The starting design is a nanobody modelled against 2-aminomuconate deaminase from Planctomycetota. Every structure here is computed, and each gain, loss or tie is an estimate rather than a measurement.

Target sequence: MNDHVTDSERAPEPVGPYPHARRAGEFIFLSGVGPRSRGTKEIPGVTLSEDGNIVDYCIETQCRSCFENVQKVVEDAGAHWNEVVDVAVYLTDMKKDFAVFNRVYEEYFGEIRPCRTTVEVGALPTPIAVELKVIVHAPRG

Starting nanobody: EVQLVESGGGLVQAGESLRLSCAASGSDLHIIKMGWYRQPPGKQREGVAAIYRSGSTNYAESVKGRFAISKANAKNTVYLQMNSLRPEDTAVYYCKVLDTYGSYWGQGTQVTVSS

In silico complex, binder last:
Amino acid sequence: MNDHVTDSERAPEPVGPYPHARRAGEFIFLSGVGPRSRGTKEIPGVTLSEDGNIVDYCIETQCRSCFENVQKVVEDAGAHWNEVVDVAVYLTDMKKDFAVFNRVYEEYFGEIRPCRTTVEVGALPTPIAVELKVIVHAPRG
Amino acid sequence: EVQLVESGGGLVQAGESLRLSCAASGSDLHIIKMGWYRQPPGKQREGVAAIYRSGSTNYAESVKGRFAISKANAKNTVYLQMNSLRPEDTAVYYCKVLDTYGSYWGQGTQVTVSS
């Protein structure tokens, strides 16, 4: 096993050729994390058409799933929640979803207060409304 | 280090109630979320209910209206009131706490509901 690479057994399987996280010095970089459960392609809080297009979704459900997945990867990388230092947030519909996203975000991140950037994107690789890119600072002696 | 002490499990008949409790103790506790998971016989562990620092709650669809989660902040204790119990609620119930350092699990308490 590569000591710099995290392949989590609890977080959702990657959809491409990348690990859940990778250490570089004192920093650990998570791959993009979205809502999904391990062992399934079902997306919490989404209704899809037969063609795979989003018909409807609950941003609160997606955020809780996503943030729980981030927490799983952070722990599996050997780090602690309060070592999260930077979060990039990708939303697909800023005007509709920001208020609810921000309320749920505060519940998970409000005490540890990492840096944050939030942007709207045209699409994400699966039928999801939110994805996080997370950096951890975990010095190890 | 956080320690979790669970209590309140047991054997009951369908339609009866149980109340689970879980007390968290340790230095520098800054609890973000407390909750309950369960593992039915031969199945994977699943989420049941959670309560956040804000007081917000979340429930699995299968228990909405029957279970109520609450907390006593001064005691760092979470409770699960389980009403109208059904045989399918039979499981080992686990307390989970997320604080600013990380997450912690209880040892589990058995709940058995006979028909």

Numbering runs sequentially along each chain, not by an antibody scheme. The nanobody sits on a largely helical, glutamate-rich surface. In CDR1, K33 forms a salt bridge with target E68. In CDR2, Y52 lies against target R64, E107 and Y108, R53 pairs with target E111, and S54 hydrogen-bonds to target E107. In CDR3, L98 and S103 meet target Q71, with S103 also reaching E75, while T100 and Y101 make backbone hydrogen bonds to target N82 and W81.

## Candidate 1: position 100

Substituting T to V at position 100 gives a candidate that is inferior by the score. In CDR3, T100 rests against target E111 and I112 beside its backbone bond to N82. Valine has nearly the same shape without the hydroxyl, yet no reliable pose emerges, and the contacts do not explain why.

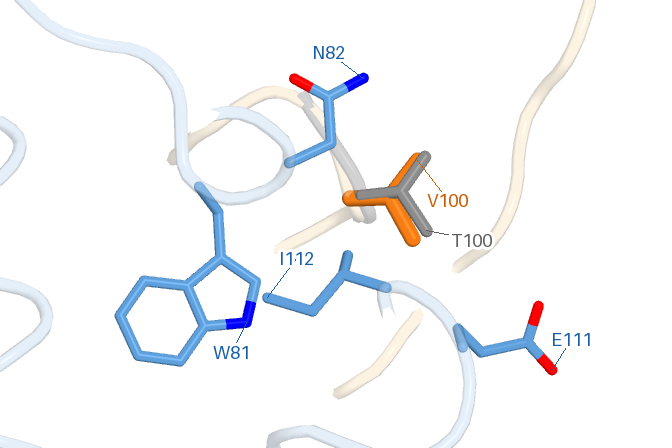
T to V at position 100 near target W81, N82, E111 and I112, with the old side chain gray, the new one orange and target residues blue. Throughout, dashed lines are the polar contacts of just the one model drawn; some don't hold up in repeat predictions, and the text doesn't count them.

## Candidate 2: positions 52 and 103

Y to M at position 52 with S to P at position 103 is predicted to weaken binding. The placement becomes uncertain. Methionine lacks the ring and hydroxyl that engage target Y108, and proline lacks both the hydroxyl and the backbone NH that serine can offer near target Q71 and E75. Either loss could be responsible.

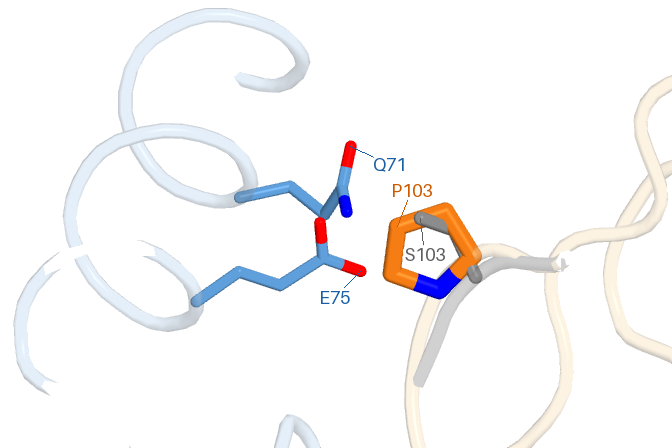
S to P at position 103, laid onto the earlier pose, with target Q71 and E75.

## Candidate 3: position 101

With Y to R at position 101, the candidate performs about the same in silico. Tyrosine hydrogen-bonds to and leans on target H80. Arginine gives up that packing but has backbone hydrogen bonds to H80 and W81, suggesting that this CDR3 position works largely through its main chain. The starting design remains the working design.

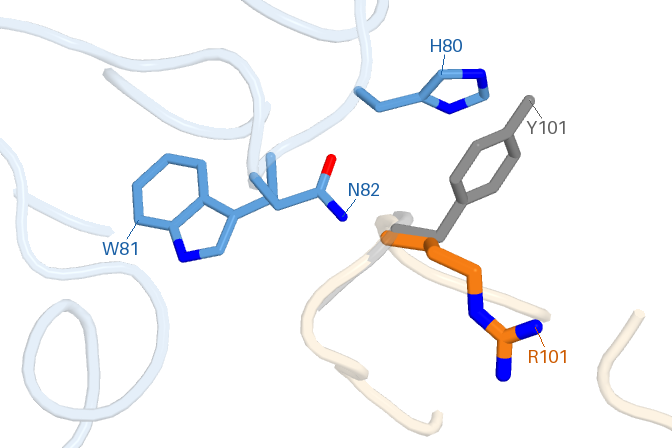
Y to R at position 101, with target H80, W81 and N82.

## Candidate 4: positions 52, 53 and 103

Y to N at position 52, R to K at position 53 and S to D at position 103 together underperform badly in silico. No dependable pose is found. Asparagine offers little surface to target E107 and Y108, lysine changes the geometry of the charge facing E111, and aspartate may repel E75. Their separate effects are unknown.

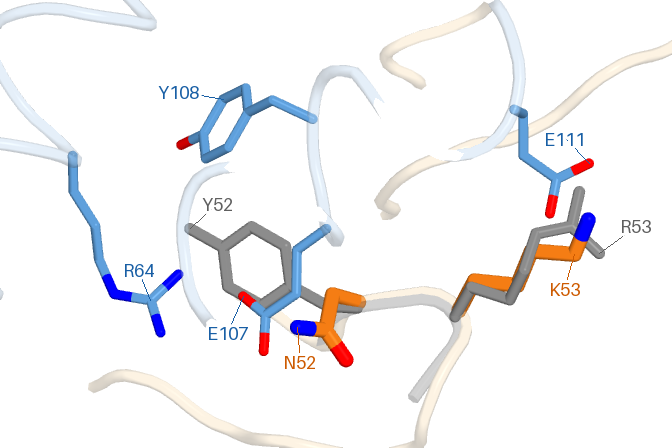
Y to N at position 52 and R to K at position 53, laid onto the earlier pose, with target R64, E107, Y108 and E111.

## Candidate 5: position 103

Changing S to H at position 103 is predicted to weaken binding sharply. Serine hydrogen-bonds to target Q71 and E75, whereas the histidine variant has no trustworthy placement. A rigid ring may be too bulky for this polar spot.

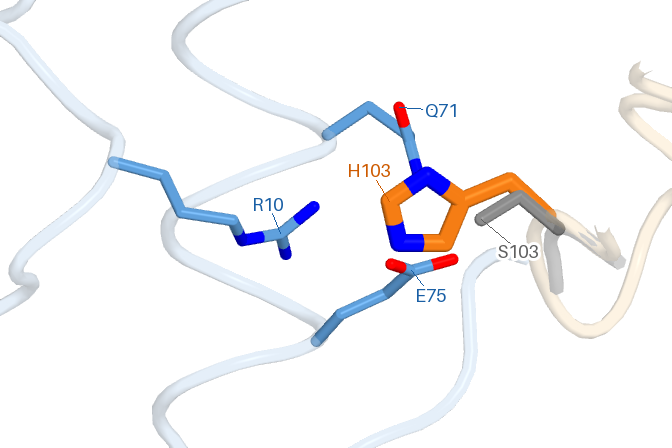
S to H at position 103, laid onto the earlier pose, with target R10, Q71 and E75.

## Candidate 6: position 53

The candidate carrying R to H at position 53 is far inferior by the score. Arginine lies along target E111 and forms a salt bridge with it. Histidine is shorter and mostly uncharged, so it probably cannot supply that pairing, and the pose is left unresolved.

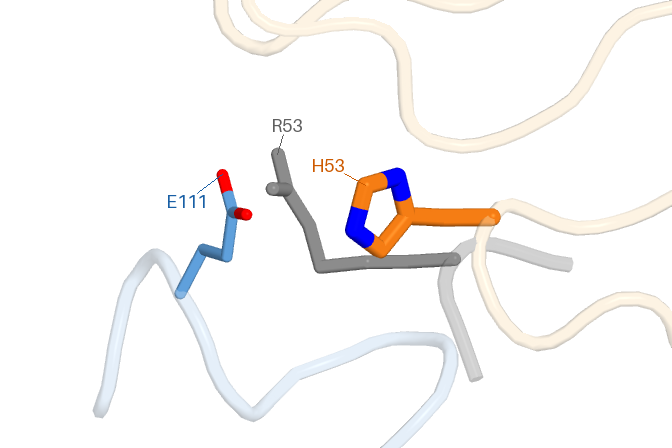
R to H at position 53, with target E111.

## Candidate 7: positions 54, 98 and 99

Combining S to G at position 54, L to Q at position 98 and D to Q at position 99 is predicted to weaken binding greatly. The model settles on no clear pose. Glycine removes the hydroxyl available to target E107, and glutamine replaces a nonpolar contact with target Q71. Binder D99 only grazes target W81, though it could help shape CDR3.

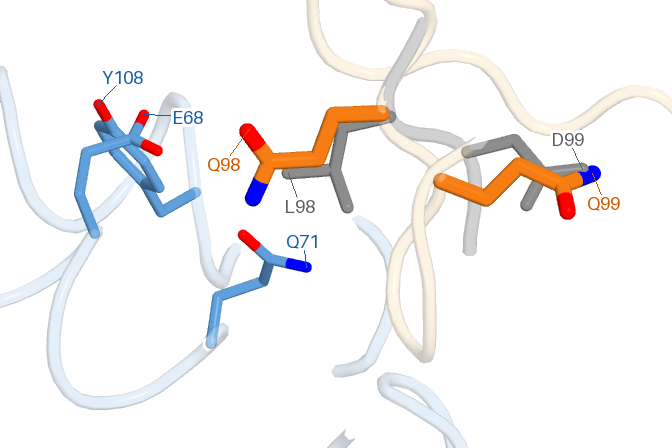
L to Q at position 98 and D to Q at position 99, laid onto the earlier pose, with target E68, Q71 and Y108.

## Candidate 8: positions 52, 98 and 101

Y to F at position 52, L to F at position 98 and Y to R at position 101 together outperform the working design in silico. F52 stays against target E107 and Y108, giving up the R64 contact and the hydrogen bond to Y108. F98 extends from target Q71 to W81, and R101 makes its backbone bonds as in candidate 3. Since R101 alone is neutral, the phenylalanines are the likelier source of the gain, though neither is isolated. All three substitutions are carried forward.

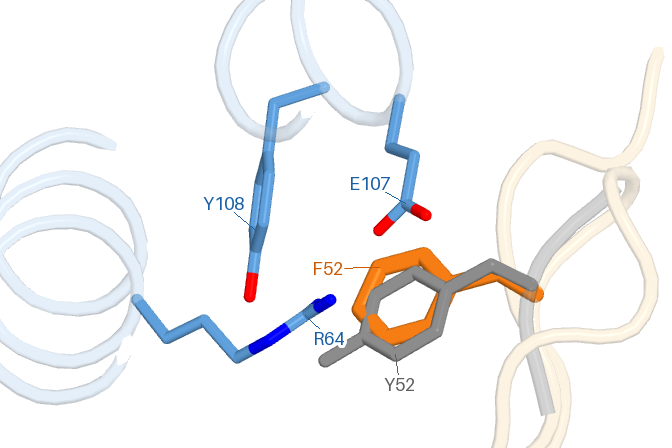
Y to F at position 52, with target R64, E107 and Y108.

## Candidate 9: positions 98 and 100

F to Y at position 98 with T to W at position 100 is far inferior by the score. Neither new side chain can be placed with confidence. Tyrosine adds a hydroxyl to the ring lying against target Q71 and W81, and tryptophan may crowd the backbone pairing with target N82.

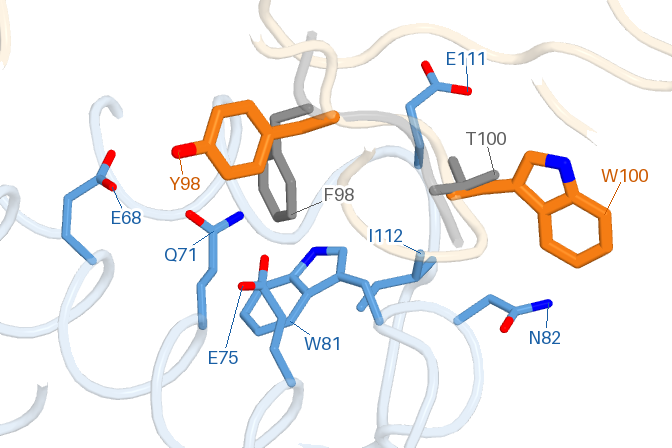
T to W at position 100 and F to Y at position 98, with target E68, Q71, E75, W81, N82, E111 and I112.

## Candidate 10: position 33

Substituting K to Y at position 33 is predicted to strengthen binding. The CDR1 salt bridge to target E68 gives way to hydrogen bonds with E68 and Q71 and ring contact with Y108. Elsewhere, binder Y37 gains a hydrogen bond to target E68, N58 meets target R64, and K96 bonds to target Q71. Binder S54 and S103 lose their bonds to target E107 and Q71, respectively. The broader contact apparently outweighs these losses, and Y33 joins the working design.

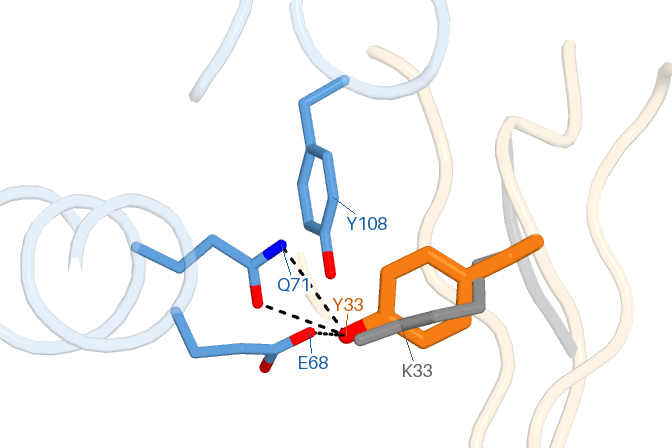
K to Y at position 33, with target E68, Q71 and Y108.

## Candidate 11: positions 32 and 100

With I to F at position 32 and T to N at position 100, the candidate underperforms by a wide margin in silico. Its pose is uncertain. In CDR1, I32 only brushes target W81, E107 and Y108, so a larger ring might disturb the loop. Asparagine may also be a poor partner for nonpolar target I112.

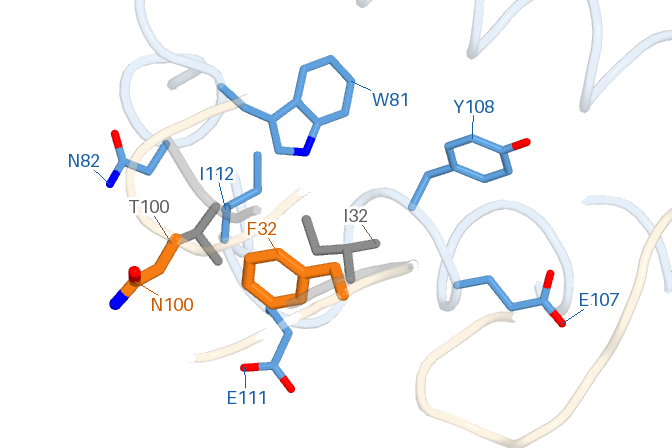
T to N at position 100 and I to F at position 32, laid onto the earlier pose, with target W81, N82, E107, Y108, E111 and I112.

## Candidate 12: positions 96 and 101

K to S at position 96 with R to N at position 101 is predicted to weaken binding substantially. No convincing pose remains. At the base of CDR3, K96 forms a salt bridge with target E68 and a hydrogen bond with Q71, both probably beyond serine's reach. Asparagine could in principle keep the backbone bonds to target H80 and W81, making the lost lysine the likelier cause.

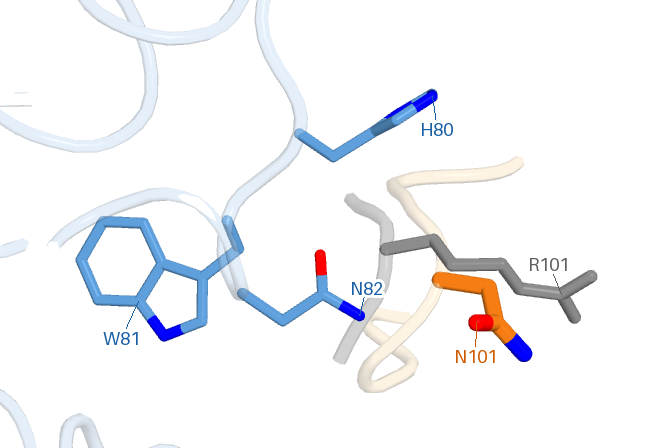
R to N at position 101, laid onto the earlier pose, with target H80, W81 and N82.

## Candidate 13: positions 54 and 100

The pairing of S to T at position 54 and T to I at position 100 is superior by the score. Like serine, T54 makes only glancing contact with target E107. I100 preserves the backbone bond to target N82 and the contact with I112, while binder R101 now rests against target H80. Isoleucine may fit I112 better, but valine's result on the starting design argues against hydrophobicity alone, and T54 could contribute. Both substitutions enter the working design.

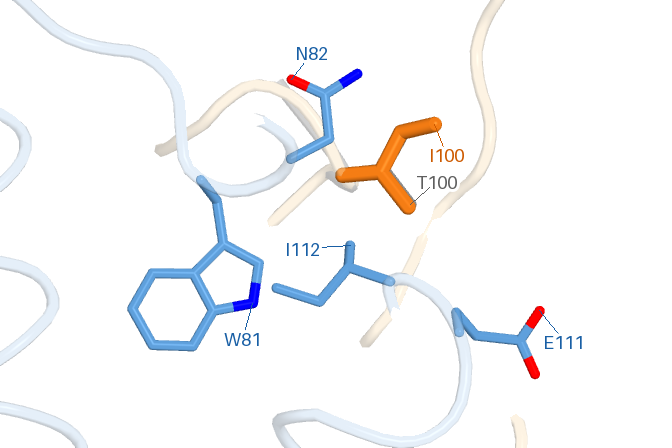
T to I at position 100, with target W81, N82, E111 and I112.

## Candidate 14: positions 32, 52 and 58

Together, I to S at position 32, F to N at position 52 and N to Q at position 58 are far inferior by the score. The complex is poorly defined. As in candidate 4, asparagine removes the ring that covers target E107 and Y108. Shrinking binder I32 or lengthening the side chain against target R64 may also matter.

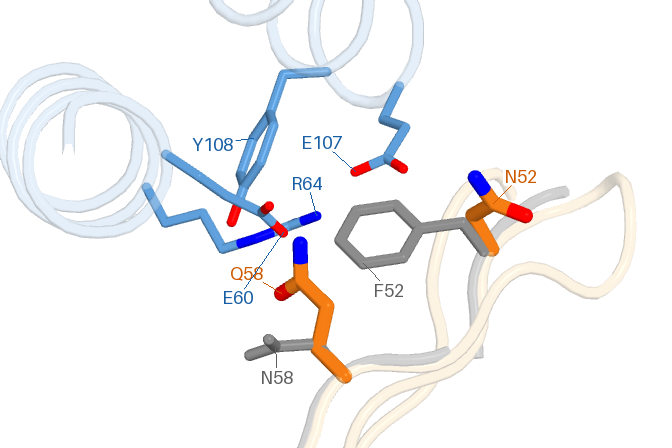
N to Q at position 58 and F to N at position 52, laid onto the earlier pose, with target E60, R64, E107 and Y108.

## Candidate 15: positions 30 and 99

H to A at position 30 with D to S at position 99 underperforms in silico. In CDR1, H30 touches and hydrogen-bonds to target E111, whereas alanine makes no lasting contact. Position 99 stays marginal to target W81. New hydrogen bonds from binder I100 to target W81 and binder R101 to target H80 do not compensate, which points to the lost histidine.

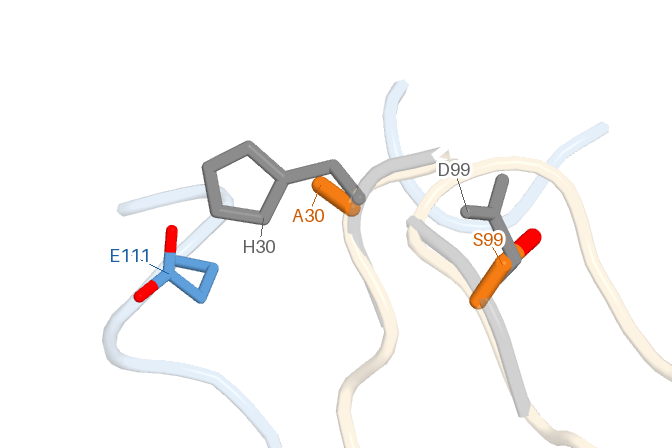
H to A at position 30 and D to S at position 99, with target E111.

## Candidate 16: positions 53, 54 and 98

A large weakening of binding is predicted for R to A at position 53, T to P at position 54 and F to D at position 98. No secure pose is obtained. Alanine forfeits the salt bridge to target E111, proline may distort CDR2, and aspartate puts a negative charge where a ring meets target Q71 and W81. Any of these could account for the result.

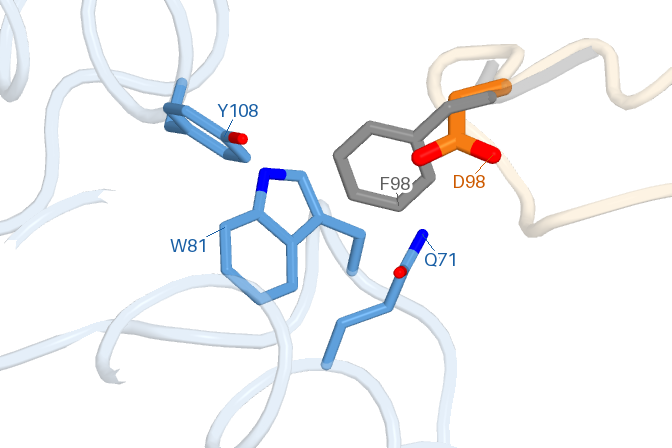
F to D at position 98, laid onto the earlier pose, with target Q71, W81 and Y108.

## Candidate 17: position 58

Changing N to T at position 58 leaves predicted binding essentially unchanged. Both CDR2 side chains rest against target R64, so the contact seems not to need the amide. The working design keeps N58.

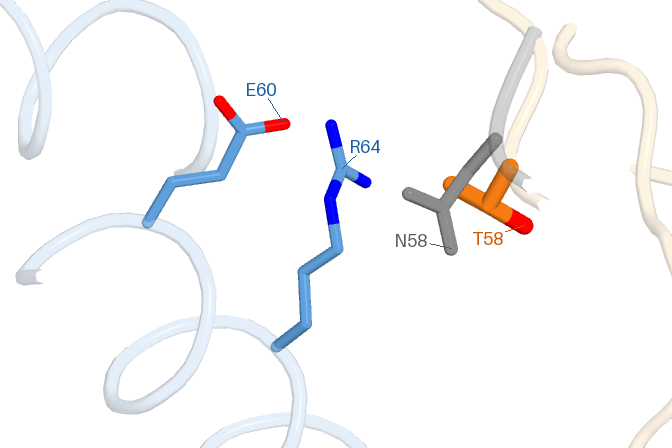
N to T at position 58, with target E60 and R64.

## Candidate 18: positions 53 and 103

R to H at position 53 with S to N at position 103 is inferior by the score. H53 still touches target E111 and bonds to the backbone of E107, but the salt bridge is gone. N103 hydrogen-bonds to target Q71 and E75 and lies against Q71, without serine's backbone bond to E75. Binder I100 gains a backbone bond to target W81, while R101 loses its packing on target H80. Given candidate 6, the missing charge is the likelier cause.

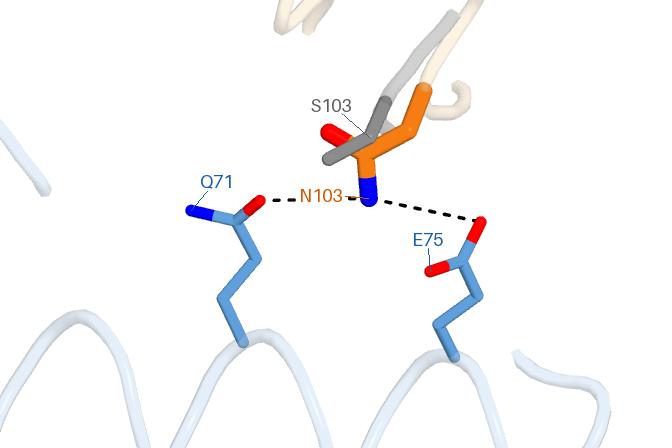
S to N at position 103, with target Q71 and E75.

## The final design and the target's preferences

Candidate 13 is the best design overall, carrying Y33, F52, T54, F98, I100 and R101. It far outperforms the starting design in silico, and its interface is predicted with moderate confidence.

Final nanobody: EVQLVESGGGLVQAGESLRLSCAASGSDLHIIYMGWYRQPPGKQREGVAAIFRTGSTNYAESVKGRFAISKANAKNTVYLQMNSLRPEDTAVYYCKVFDIRGSYWGQGTQVTVSS

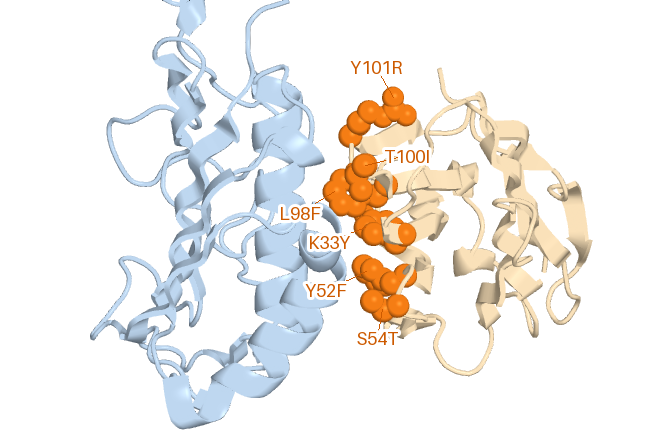
The whole final complex, with the target pale blue, the binder pale orange and side chains that differ from the start as orange spheres.

The predictions favor aromatic side chains at the center of the interface: Y33 against target Y108 and bonded to E68, F52 over target E107 and Y108, and F98 against target Q71 and W81. Of these, only the benefit of Y33 is shown in isolation.

The target's glutamates call for positive charges and hydrogen-bond donors. Binder R53 and H30 engage target E111, K96 and framework Y37 engage E68, S56 engages E107, and the small S103 engages E75. CDR3 also pairs its backbone with target W81 and N82, with isoleucine at binder position 100 beside target I112. Binder position 101 accepts tyrosine or arginine, and position 58 asparagine or threonine.

The predictions disfavor histidine at binder positions 53 and 103 and, on the starting design, valine at 100. On evidence from combined substitutions only, they also argue against shortening H30 or K96, removing the ring at 52, placing polar or acidic residues at 98, and introducing proline at 54 or 103.